# Redesigning a minibinder against inorganic pyrophosphatase

The starting design is a helical minibinder that lies against inorganic pyrophosphatase through its second and third helices. All structures and binding outcomes here are computed predictions, not assay results.

Target sequence: MDLSRIPAQPKPGVINILIEIAGGSQNKYEFDKDLEAFALDRVLYSSVKYPYDYGFVPNTLADDGDPLDGMVIIDEPTFPGCVIAARPIGFLEMIDGGDRDEKILAVPDKDPRYAHVKSLNDVAPHRLDEIAEFFRSYKNLEKKVTQILGWQDVDQVKALVDQSIKAYK

Starting design: GEEEELYKEYLGKFEDPEDKKLAERLNARALRKIKSAESEEELEEVFKKLMSSANWLGNEEVRKKLKEFIKKLKKIKREELKQ

In silico complex, binder last:
């Protein structure tokens, strides 16, 4: 798989998220660039599961040295290696291992069920709470601590994406 | 310490200002992560994650030197843990 062929932002307001982990999964797959394949990093230690499809935006660089992470609210889970054109609606800000970490929350650009979703205010608050609780707790049995700082709105996510694309270069 | 001296040495290897800026950020993170390890097992886990993250860099020059830096840091830290 040639990640250089997947643009981070195929058009204004839309990003490509390469899915690593399908919603409902406990398998933490990660794309291994040396193997050019998805490898199983680990199975989550607890009974929690990823609430939605999760992956990264190719050709971006976040402050922690990894690509920018993203979660896509989608009704039917996809699969590792699926590229989803998605509209960012906000991001969860947290601390993981002493680093600030950003998790973009997005909806599928090509699913009319989500055409009305423009910001976090269009998502049921309990869904946002469930996503935050997942990230707060999912490493507890690994004896690793995460801290949730809160949600940031859609206006801030555009700057985050632009900065992450520029940092990659 | 020896790790901080290595950090300064590796930043000096970059001529391009943008490469140096990126390396400064990423090497500082690597230094912090490796110094925090309290056991050989923890060090190995941190090392694997740092190397995996480095593989995402599109900038080949920074990626190559970052990986070298991480490997040397691991050796230094392993000797410290044996004491």
């Amino acid at each position: 798989m040639d990640l250089s062929r997947i643009p981070a932002q195929p058009k204004p307001g839309v990003i490509n998220i390469l899915i690593e982990i399908a919603g409902g999964s406990q398998n933490k797959y990660e794309f291994d660039k040396d193997l050019e394949a998805f490898a199983l990093d680990r199975v989550l230690y607890s009974s929690v599961k990823y609430p939605y499809d999760y992956g990264f935006v190719p050709n971006t660089l976040a402050d922690d040295g990894d690509p920018l992470d993203g979660m896509v609210i989608i009704d039917e889970p996809t699969f590792p290696g699926c590229v989803i054109a998605a509209r960012p609606i906000g991001f969860l800000e947290m601390i993981d291992g002493g680093d600030r970490d950003e998790k973009i929350l997005a909806v599928p650009d090509k699913d009319p069920r989500y055409a009305h979703v423009k910001s976090l205010n269009d998502v049921a608050p309990h869904r946002l709470d469930e996503i935050a609780e997942f990230f707060r707790s999912y490493k507890n049995l690994e004896k690793k601590v995460t801290q949730i700082l809160g949600w940031q709105d859609v206006d801030q996510v555009k700057a985050l994406v632009d900065q992450s694309i520029k940092a990659y270069k | 310490g020896e790790e901080e001296e290595l950090y300064k040495e590796y930043l000096g290897k970059f001529e391009d200002p943008e490469d140096k800026k990126l390396a400064e950020r990423l090497n500082a993170r690597a230094l912090r992560k490796i110094k925090s390890a309290e056991s050989e097992e923890e060090l190995e886990e941190v090392f694997k994650k740092l190397m995996s993250s480095a593989n995402w860099l599109g900038n080949e020059e920074v990626r190559k030197k970052l990986k070298e830096f991480i490997k040397k840091l691991k050796k230094i830290k392993r000797e410290e843990l044996k004491q």

On binder helix 2, R25 forms a salt bridge with target D63, while R29, R32 and K33 pair with target D99. On helix 3, K49 pairs with target E30 and D41, and W56 rests against target L3, F31, F56 and P67. Binder L22 and L57 lie on target L61.

Each round modifies the best design so far, called the reference, and is compared with it.

## Round 1: R29→Q

Predicted affinity after R29→Q is reduced. In helix 2, the arginine lies against target D64 and pairs with D99. Glutamine is polar but uncharged, and with it no reliable pose emerges. The arginine may help anchor the starting arrangement on these acidic residues, so the reference keeps it.

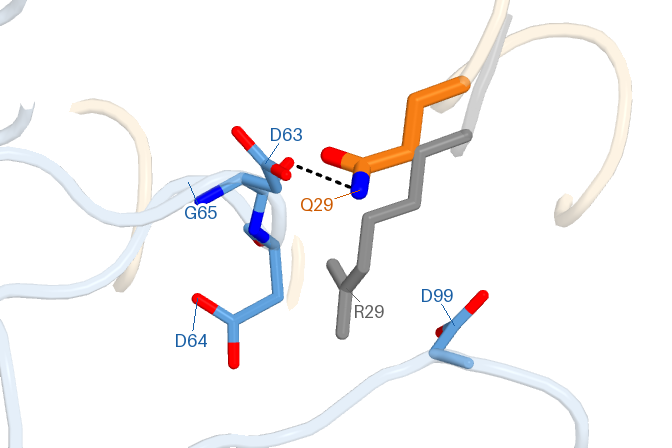
R29→Q near target D63, D64, G65 and D99, with the old side chain in gray, the new one in orange and target residues in blue. Only one of the repeated predictions is pictured each time, with dashes for its possible hydrogen bonds; only those that persist from model to model count as bonds in the text.

## Round 2: W56→R

The thing to know about W56→R is that it greatly strengthens the predicted interaction. Like the tryptophan, the helix 3 arginine lies against target F56 and P67. It gives up target L3 and F31 but forms salt bridges with E20 and E30, despite the like charge of nearby K28. Arginine probably suits this site because its hydrocarbon stem covers nonpolar surface while its tip reaches carboxylates.

The whole binder also shifts. Its L22 moves from target L61 to Y168, L26 settles on L61, R25 trades target D63 for the backbone of A167, and R29 lets go of target D99. This design becomes the reference.

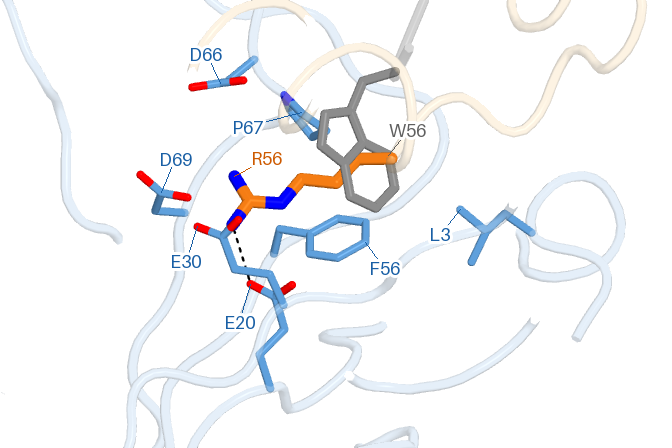
W56→R with target L3, E20, E30, F56, D66, P67 and D69.

## Round 3: R25→K, K48→H, L57→F and R63→Y

Relative to the reference, R25→K, K48→H, L57→F and R63→Y together make a better predicted binder. In the loop after helix 3, L57 only grazes the target, whereas F57 spreads over target L61, D66, P67 and Y168 and makes a backbone hydrogen bond to target K33. Binder K25 keeps the bond to the target A167 backbone and adds contact with L61.

Binder H48 replaces a salt bridge to target D41 with a hydrogen bond. On helix 4, Y63 stays against target K33 but lacks the arginine's bridge to D34. Better packing may outweigh the lost charge pairs, though no single change can be credited. All four carry forward.

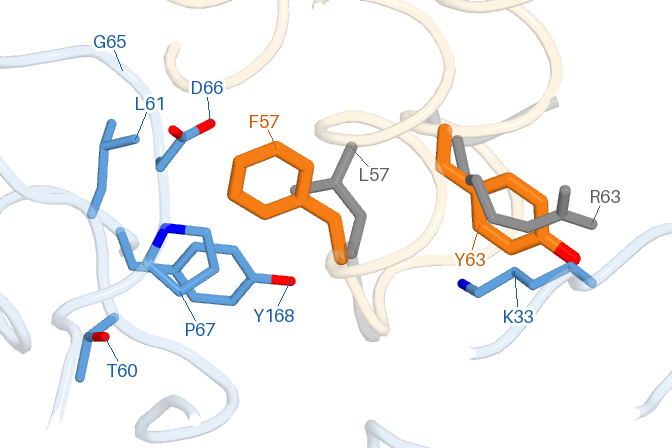
L57→F and R63→Y with target K33, T60, L61, G65, D66, P67 and Y168.

## Round 4: G58→S

Computed for G58→S: tighter binding. The loop glycine offers only a backbone hydrogen bond to target Y168. Serine preserves it, adds hydrogen bonds to target N59 and Y168, and nestles against L3 and S4, although binder F57 slips off target D66. A small hydroxyl side chain appears to fill unused space and find polar partners there. S58 joins the reference.

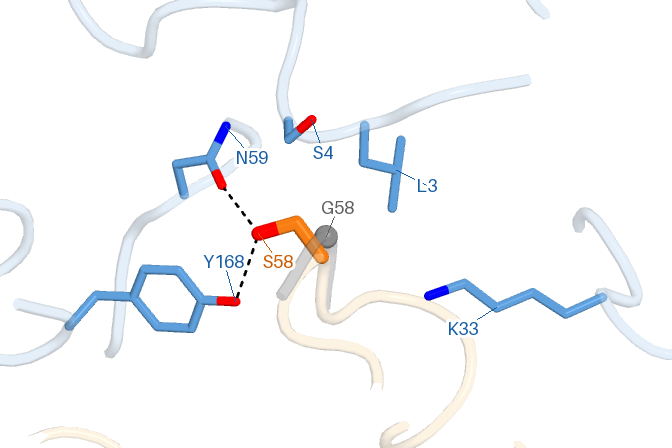
G58→S with target L3, S4, K33, N59 and Y168.

## Round 5: S53→I

Predicted affinity after S53→I stands far below that of the reference. The helix 3 serine hydrogen-bonds to target D66. Isoleucine touches the same aspartate without bonding to it, and binder L26 loses contact with target L61. Crowding a carboxylate with a branched hydrocarbon is the likely cost. S53 stays.

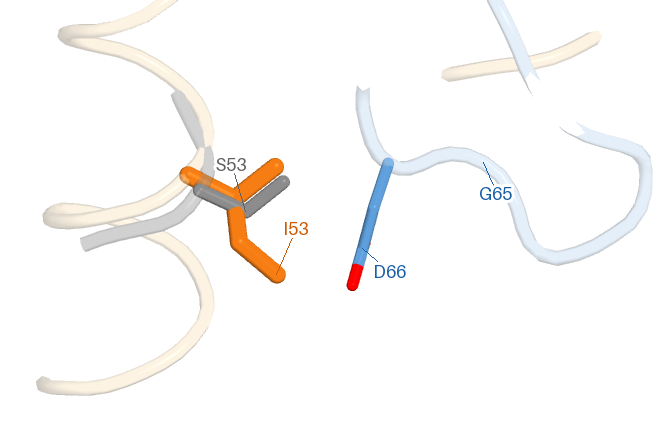
S53→I with target G65 and D66.

## Round 6: N59→F

The N59→F change seems to hurt modelled binding considerably. Binder N59, in the loop, makes a backbone hydrogen bond to target Y168. Phenylalanine lies against target Y168 and K169 but loses that bond, and binder L22 comes off Y168. The ring may disturb the fit around this tyrosine, and a renewed bridge from binder R56 to target E30 does not compensate. N59 stays.

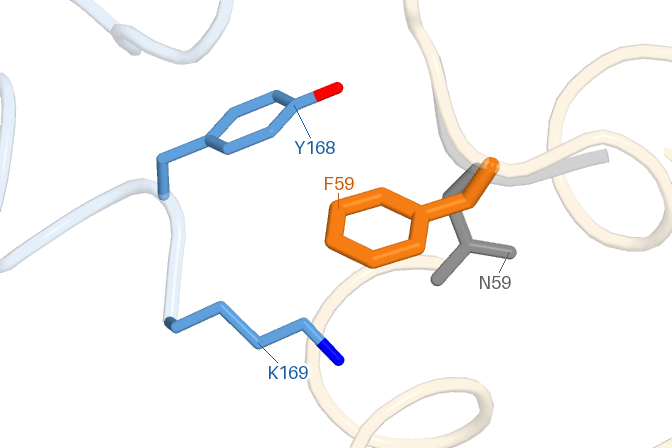
N59→F with target Y168 and K169.

## Round 7: R29→H, S52→R and I70→V

Predicted affinity after R29→H, S52→R and I70→V is improved. Binder R29 now lies along target D64 and G65, bonding to the D64 backbone and pairing with D66. Histidine keeps all of this except the salt bridge, which suggests that shape and hydrogen bonding suffice here in the shifted pose.

On helix 3, R52 replaces serine's hydrogen bond to target E30 with packing and a salt bridge. Binder position 70, in helix 4, makes no lasting target contact as either residue. The three changes enter the reference together.

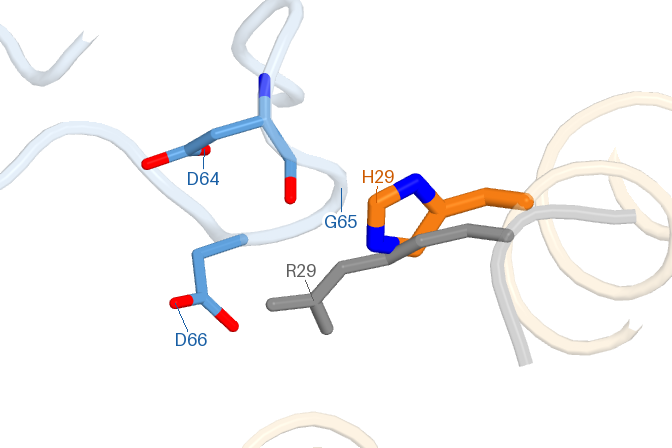
R29→H with target D64, G65 and D66.

## Round 8: R52→S

The R52→S reversal leaves the predicted interaction about as it was. Serine again hydrogen-bonds to target E30 in place of the salt bridge, and binder K49 pairs with target D66, perhaps in compensation. The previous gain therefore probably owes more to H29 or V70 than to R52. The reference retains R52.

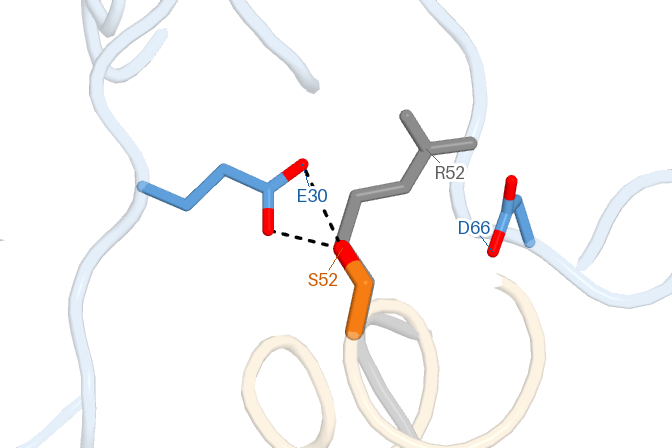
R52→S with target E30 and D66.

## Round 9: K33→P, S53→R and F57→N

Relative to the reference, K33→P, S53→R and F57→N make a much poorer predicted binder. Proline removes binder K33's bridge to target D99 and may distort helix 2. N57 keeps the backbone bond to target K33 but abandons the ring's packing, including that on L61, P67 and Y168.

Binder R53 pairs with target D66 and bonds to the backbone of D64 and G65, yet the set still loses. Any of the three changes could be responsible, and none is kept.

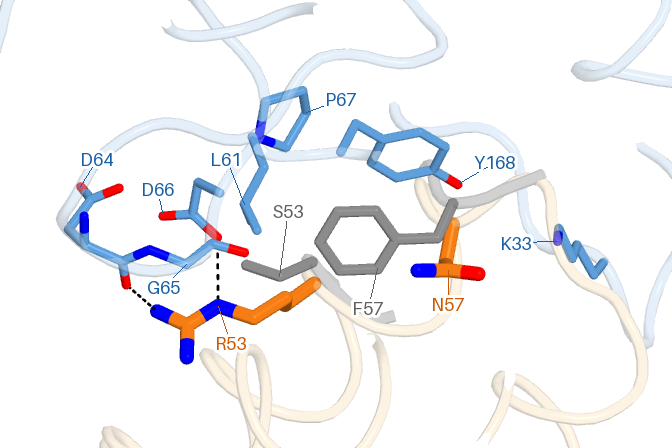
F57→N and S53→R with target K33, L61, D64, G65, D66, P67 and Y168.

## Round 10: S53→Y, N55→D and R56→Y

Computed for S53→Y, N55→D and R56→Y: far weaker binding, with no dependable pose. In the reference, S53 bonds to target D66, N55 to the target K33 backbone, and R56 pairs with target E20 and D69. The changes add bulk and shift helix 3 toward negative charge, plausibly a poor match for this acidic surface. Their separate effects are unknown, and all are dropped.

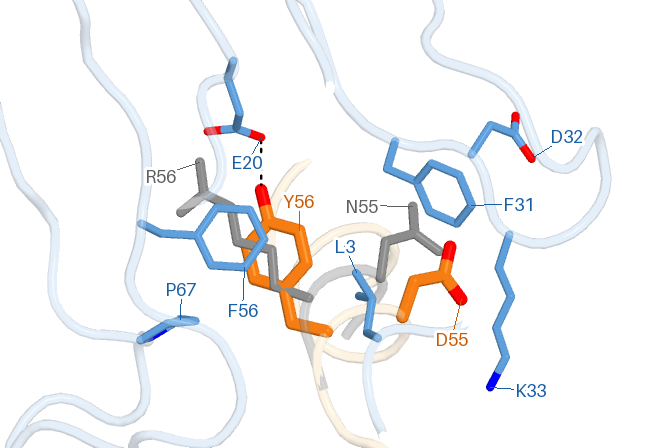
R56→Y and N55→D with target L3, E20, F31, D32, K33, F56 and P67.

## Round 11: L22→Y, K25→R and Y63→H

Predicted affinity after L22→Y, K25→R and Y63→H falls well below that of the reference. Binder Y22 keeps leucine's contact with target Y168 and adds a hydrogen bond. R25 still bonds to the target A167 backbone but packs on A167 instead of L61, and H63 remains against target K33. These modest differences do not explain so large a loss. The reference stands.

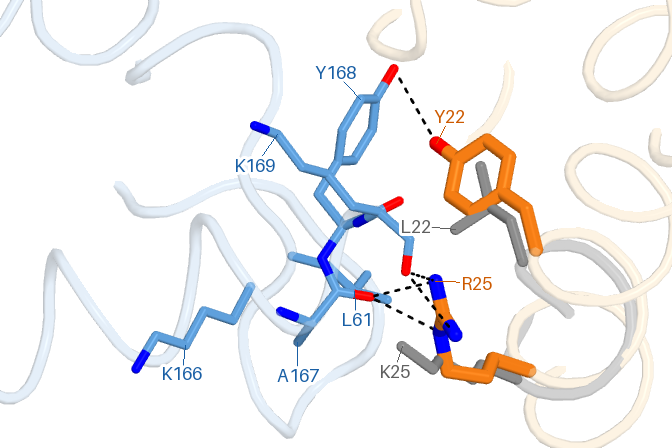
K25→R and L22→Y with target L61, K166, A167, Y168 and K169.

## Round 12: K25→R, H29→R, S58→G and Y63→R

Together, K25→R, H29→R, S58→G and Y63→R seem to hurt predicted binding badly. The restored arginines find partners: R25 adds a bond to the target K169 backbone, R29 trades the target D64 backbone bond for a bridge to D99, and R63 pairs with target D34.

G58, however, only brushes target L3, and binder F57 and N59 lose their backbone bonds to the target. A loosened loop would agree with round 4, although the arginines may share the blame. The set is discarded.

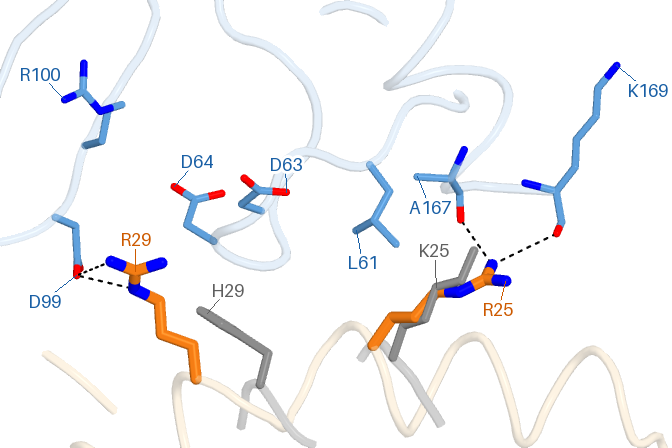
K25→R and H29→R with target L61, D63, D64, D99, R100, A167 and K169.

## Round 13: K33→R

Predicted affinity after K33→R is essentially unchanged. The binder's lysine forms a salt bridge with target D99, which the arginine scarcely reaches. Losing the bridge at so little cost suggests that it contributes little. The reference keeps K33.

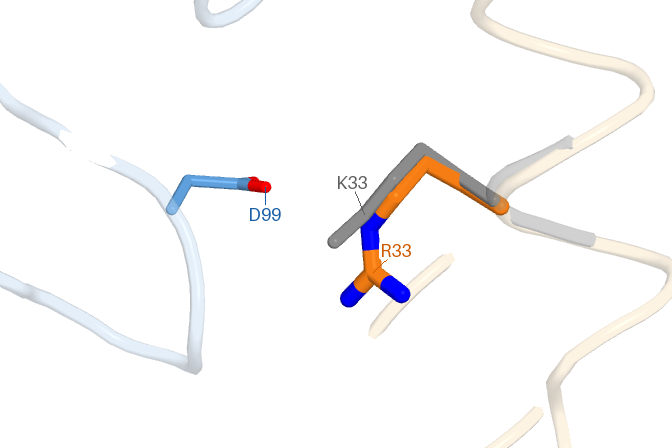
Binder K33→R with target D99.

## Round 14: L22→Q, R52→V and Y63→Q

The combination of L22→Q, R52→V and Y63→Q weakens the predicted interaction. Binder Q22 stays on target Y168 and bonds to its backbone, while Q63 stays on target K33. V52 touches target E30 but, unlike arginine or serine, offers it no polar partner. That may matter, as may binder R56 losing its bridge to target D69. None of the changes carries forward.

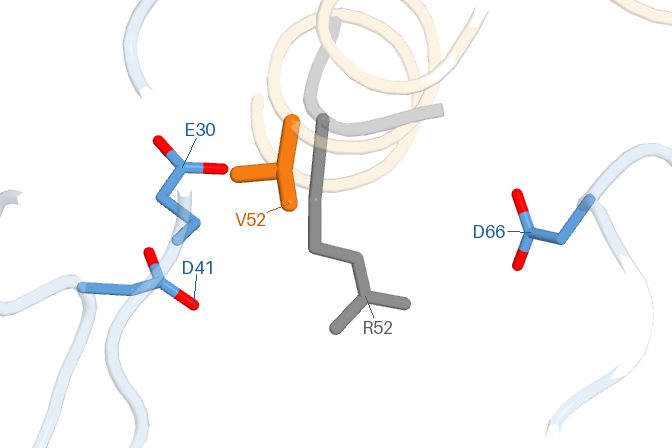
R52→V with target E30, D41 and D66.

## Round 15: N55→Y

Relative to the reference, N55→Y gives a far poorer predicted binder. The helix 3 asparagine rests on target K33 and hydrogen-bonds to its backbone. Tyrosine covers target D32 and K33 but forfeits the bond, while binder E60 and Y63 gain polar contacts with target K33 and D34. A compact amide apparently fits this target loop better than a ring. N55 stays.

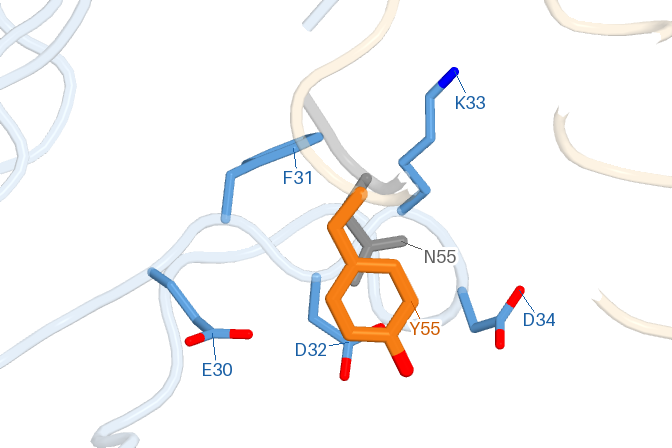
N55→Y with target E30, F31, D32, K33 and D34.

## Round 16: H29→S, K33→R and S53→R

Computed for H29→S, K33→R and S53→R: much weaker binding. Binder S29 hardly reaches target D64, losing histidine's packing and its bond to the target backbone. R33 maintains the bridge to target D99, and R53 again engages target D64, G65 and D66.

Binder N55 also loses its packing on target K33, and binder N59 its bond to target Y168. Since K33→R alone is neutral, suspicion falls on the smaller residue at 29 or the larger one at 53. The reference is unchanged.

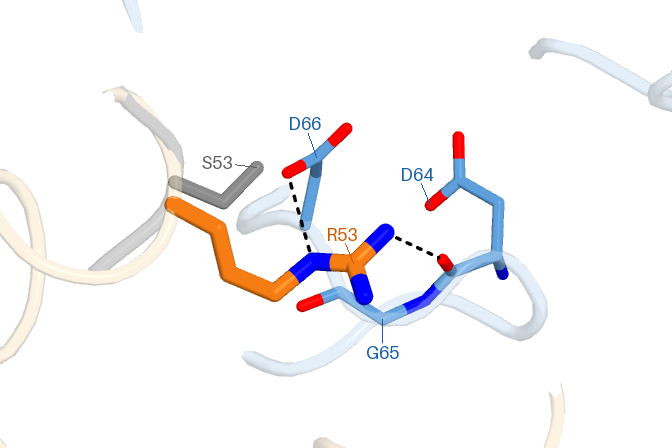
S53→R with target D64, G65 and D66.

## Round 17: E18→K, R52→T, R56→N and Y63→K

Predicted affinity after E18→K, R52→T, R56→N and Y63→K stands far below that of the reference, and the binder's placement becomes uncertain. E18, in helix 2, has no stable target contact to lose, while Y63 rests on target K33. Threonine and asparagine cannot replace the arginines' bridges to target E30, E20 and D69. Rounds 2 and 8 make the loss of R56 the likeliest cause, though it is not isolated. The set is dropped.

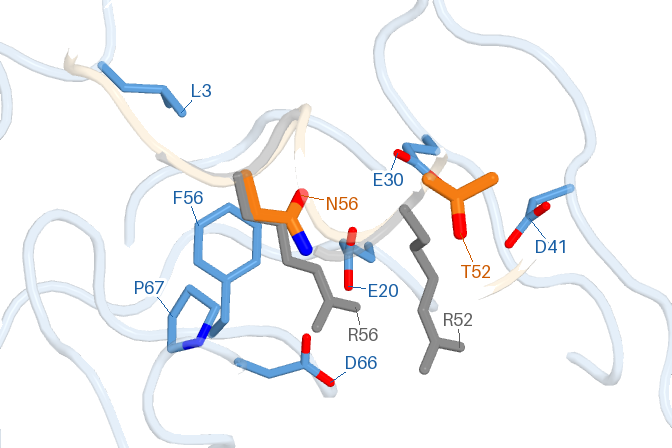
R56→N and R52→T with target L3, E20, E30, D41, F56, D66 and P67.

## The final design

The best design is the one from round 7. It carries R25→K, R29→H, K48→H, S52→R, W56→R, L57→F, G58→S, R63→Y and I70→V. Its interface is modelled with confidence, and it is predicted to bind far better than the start.

Final sequence: GEEEELYKEYLGKFEDPEDKKLAEKLNAHALRKIKSAESEEELEEVFHKLMRSANRFSNEEVYKKLKEFVKKLKKIKREELKQ

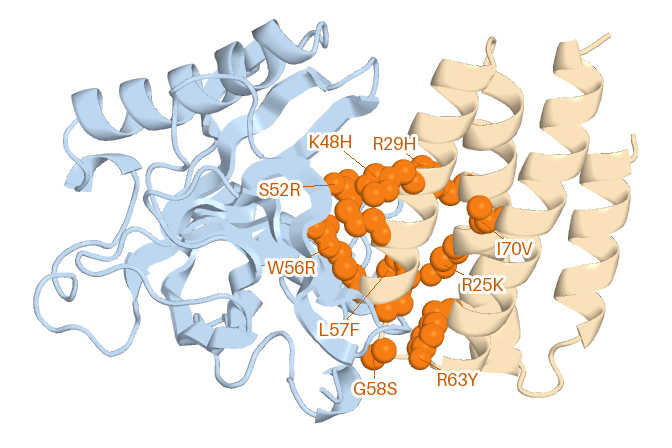
The final complex, with the target in pale blue, the binder in pale orange and side chains that differ from the start as orange spheres.

## What this target wants from a binder

The predictions favor an interface centered on the end of binder helix 3 and the following loop. Position 56 is best served by arginine, which covers target F56 and P67 while reaching E20 and D69. Serine at 58 is favored for hydrogen bonding to target N59 and Y168. Small polar residues also suit 53, 55 and 59, where they bond to target D66, the K33 backbone and Y168, respectively.

Support from combined changes is less direct, but it favors an aromatic ring at 57 over target L61, P67 and Y168, lysine at 25 beside target L61 and A167, and histidine at 29 along target D64 and G65. Binder position 52 accepts arginine or serine, and 33 accepts lysine or arginine.

The predictions argue against bulky or hydrophobic replacements at 53, 55 and 59, and against removing the charge at 56. Although this surface is acidic, extra salt bridges do not reliably improve predicted binding, especially when the loop's hydrogen bonds and packing are lost.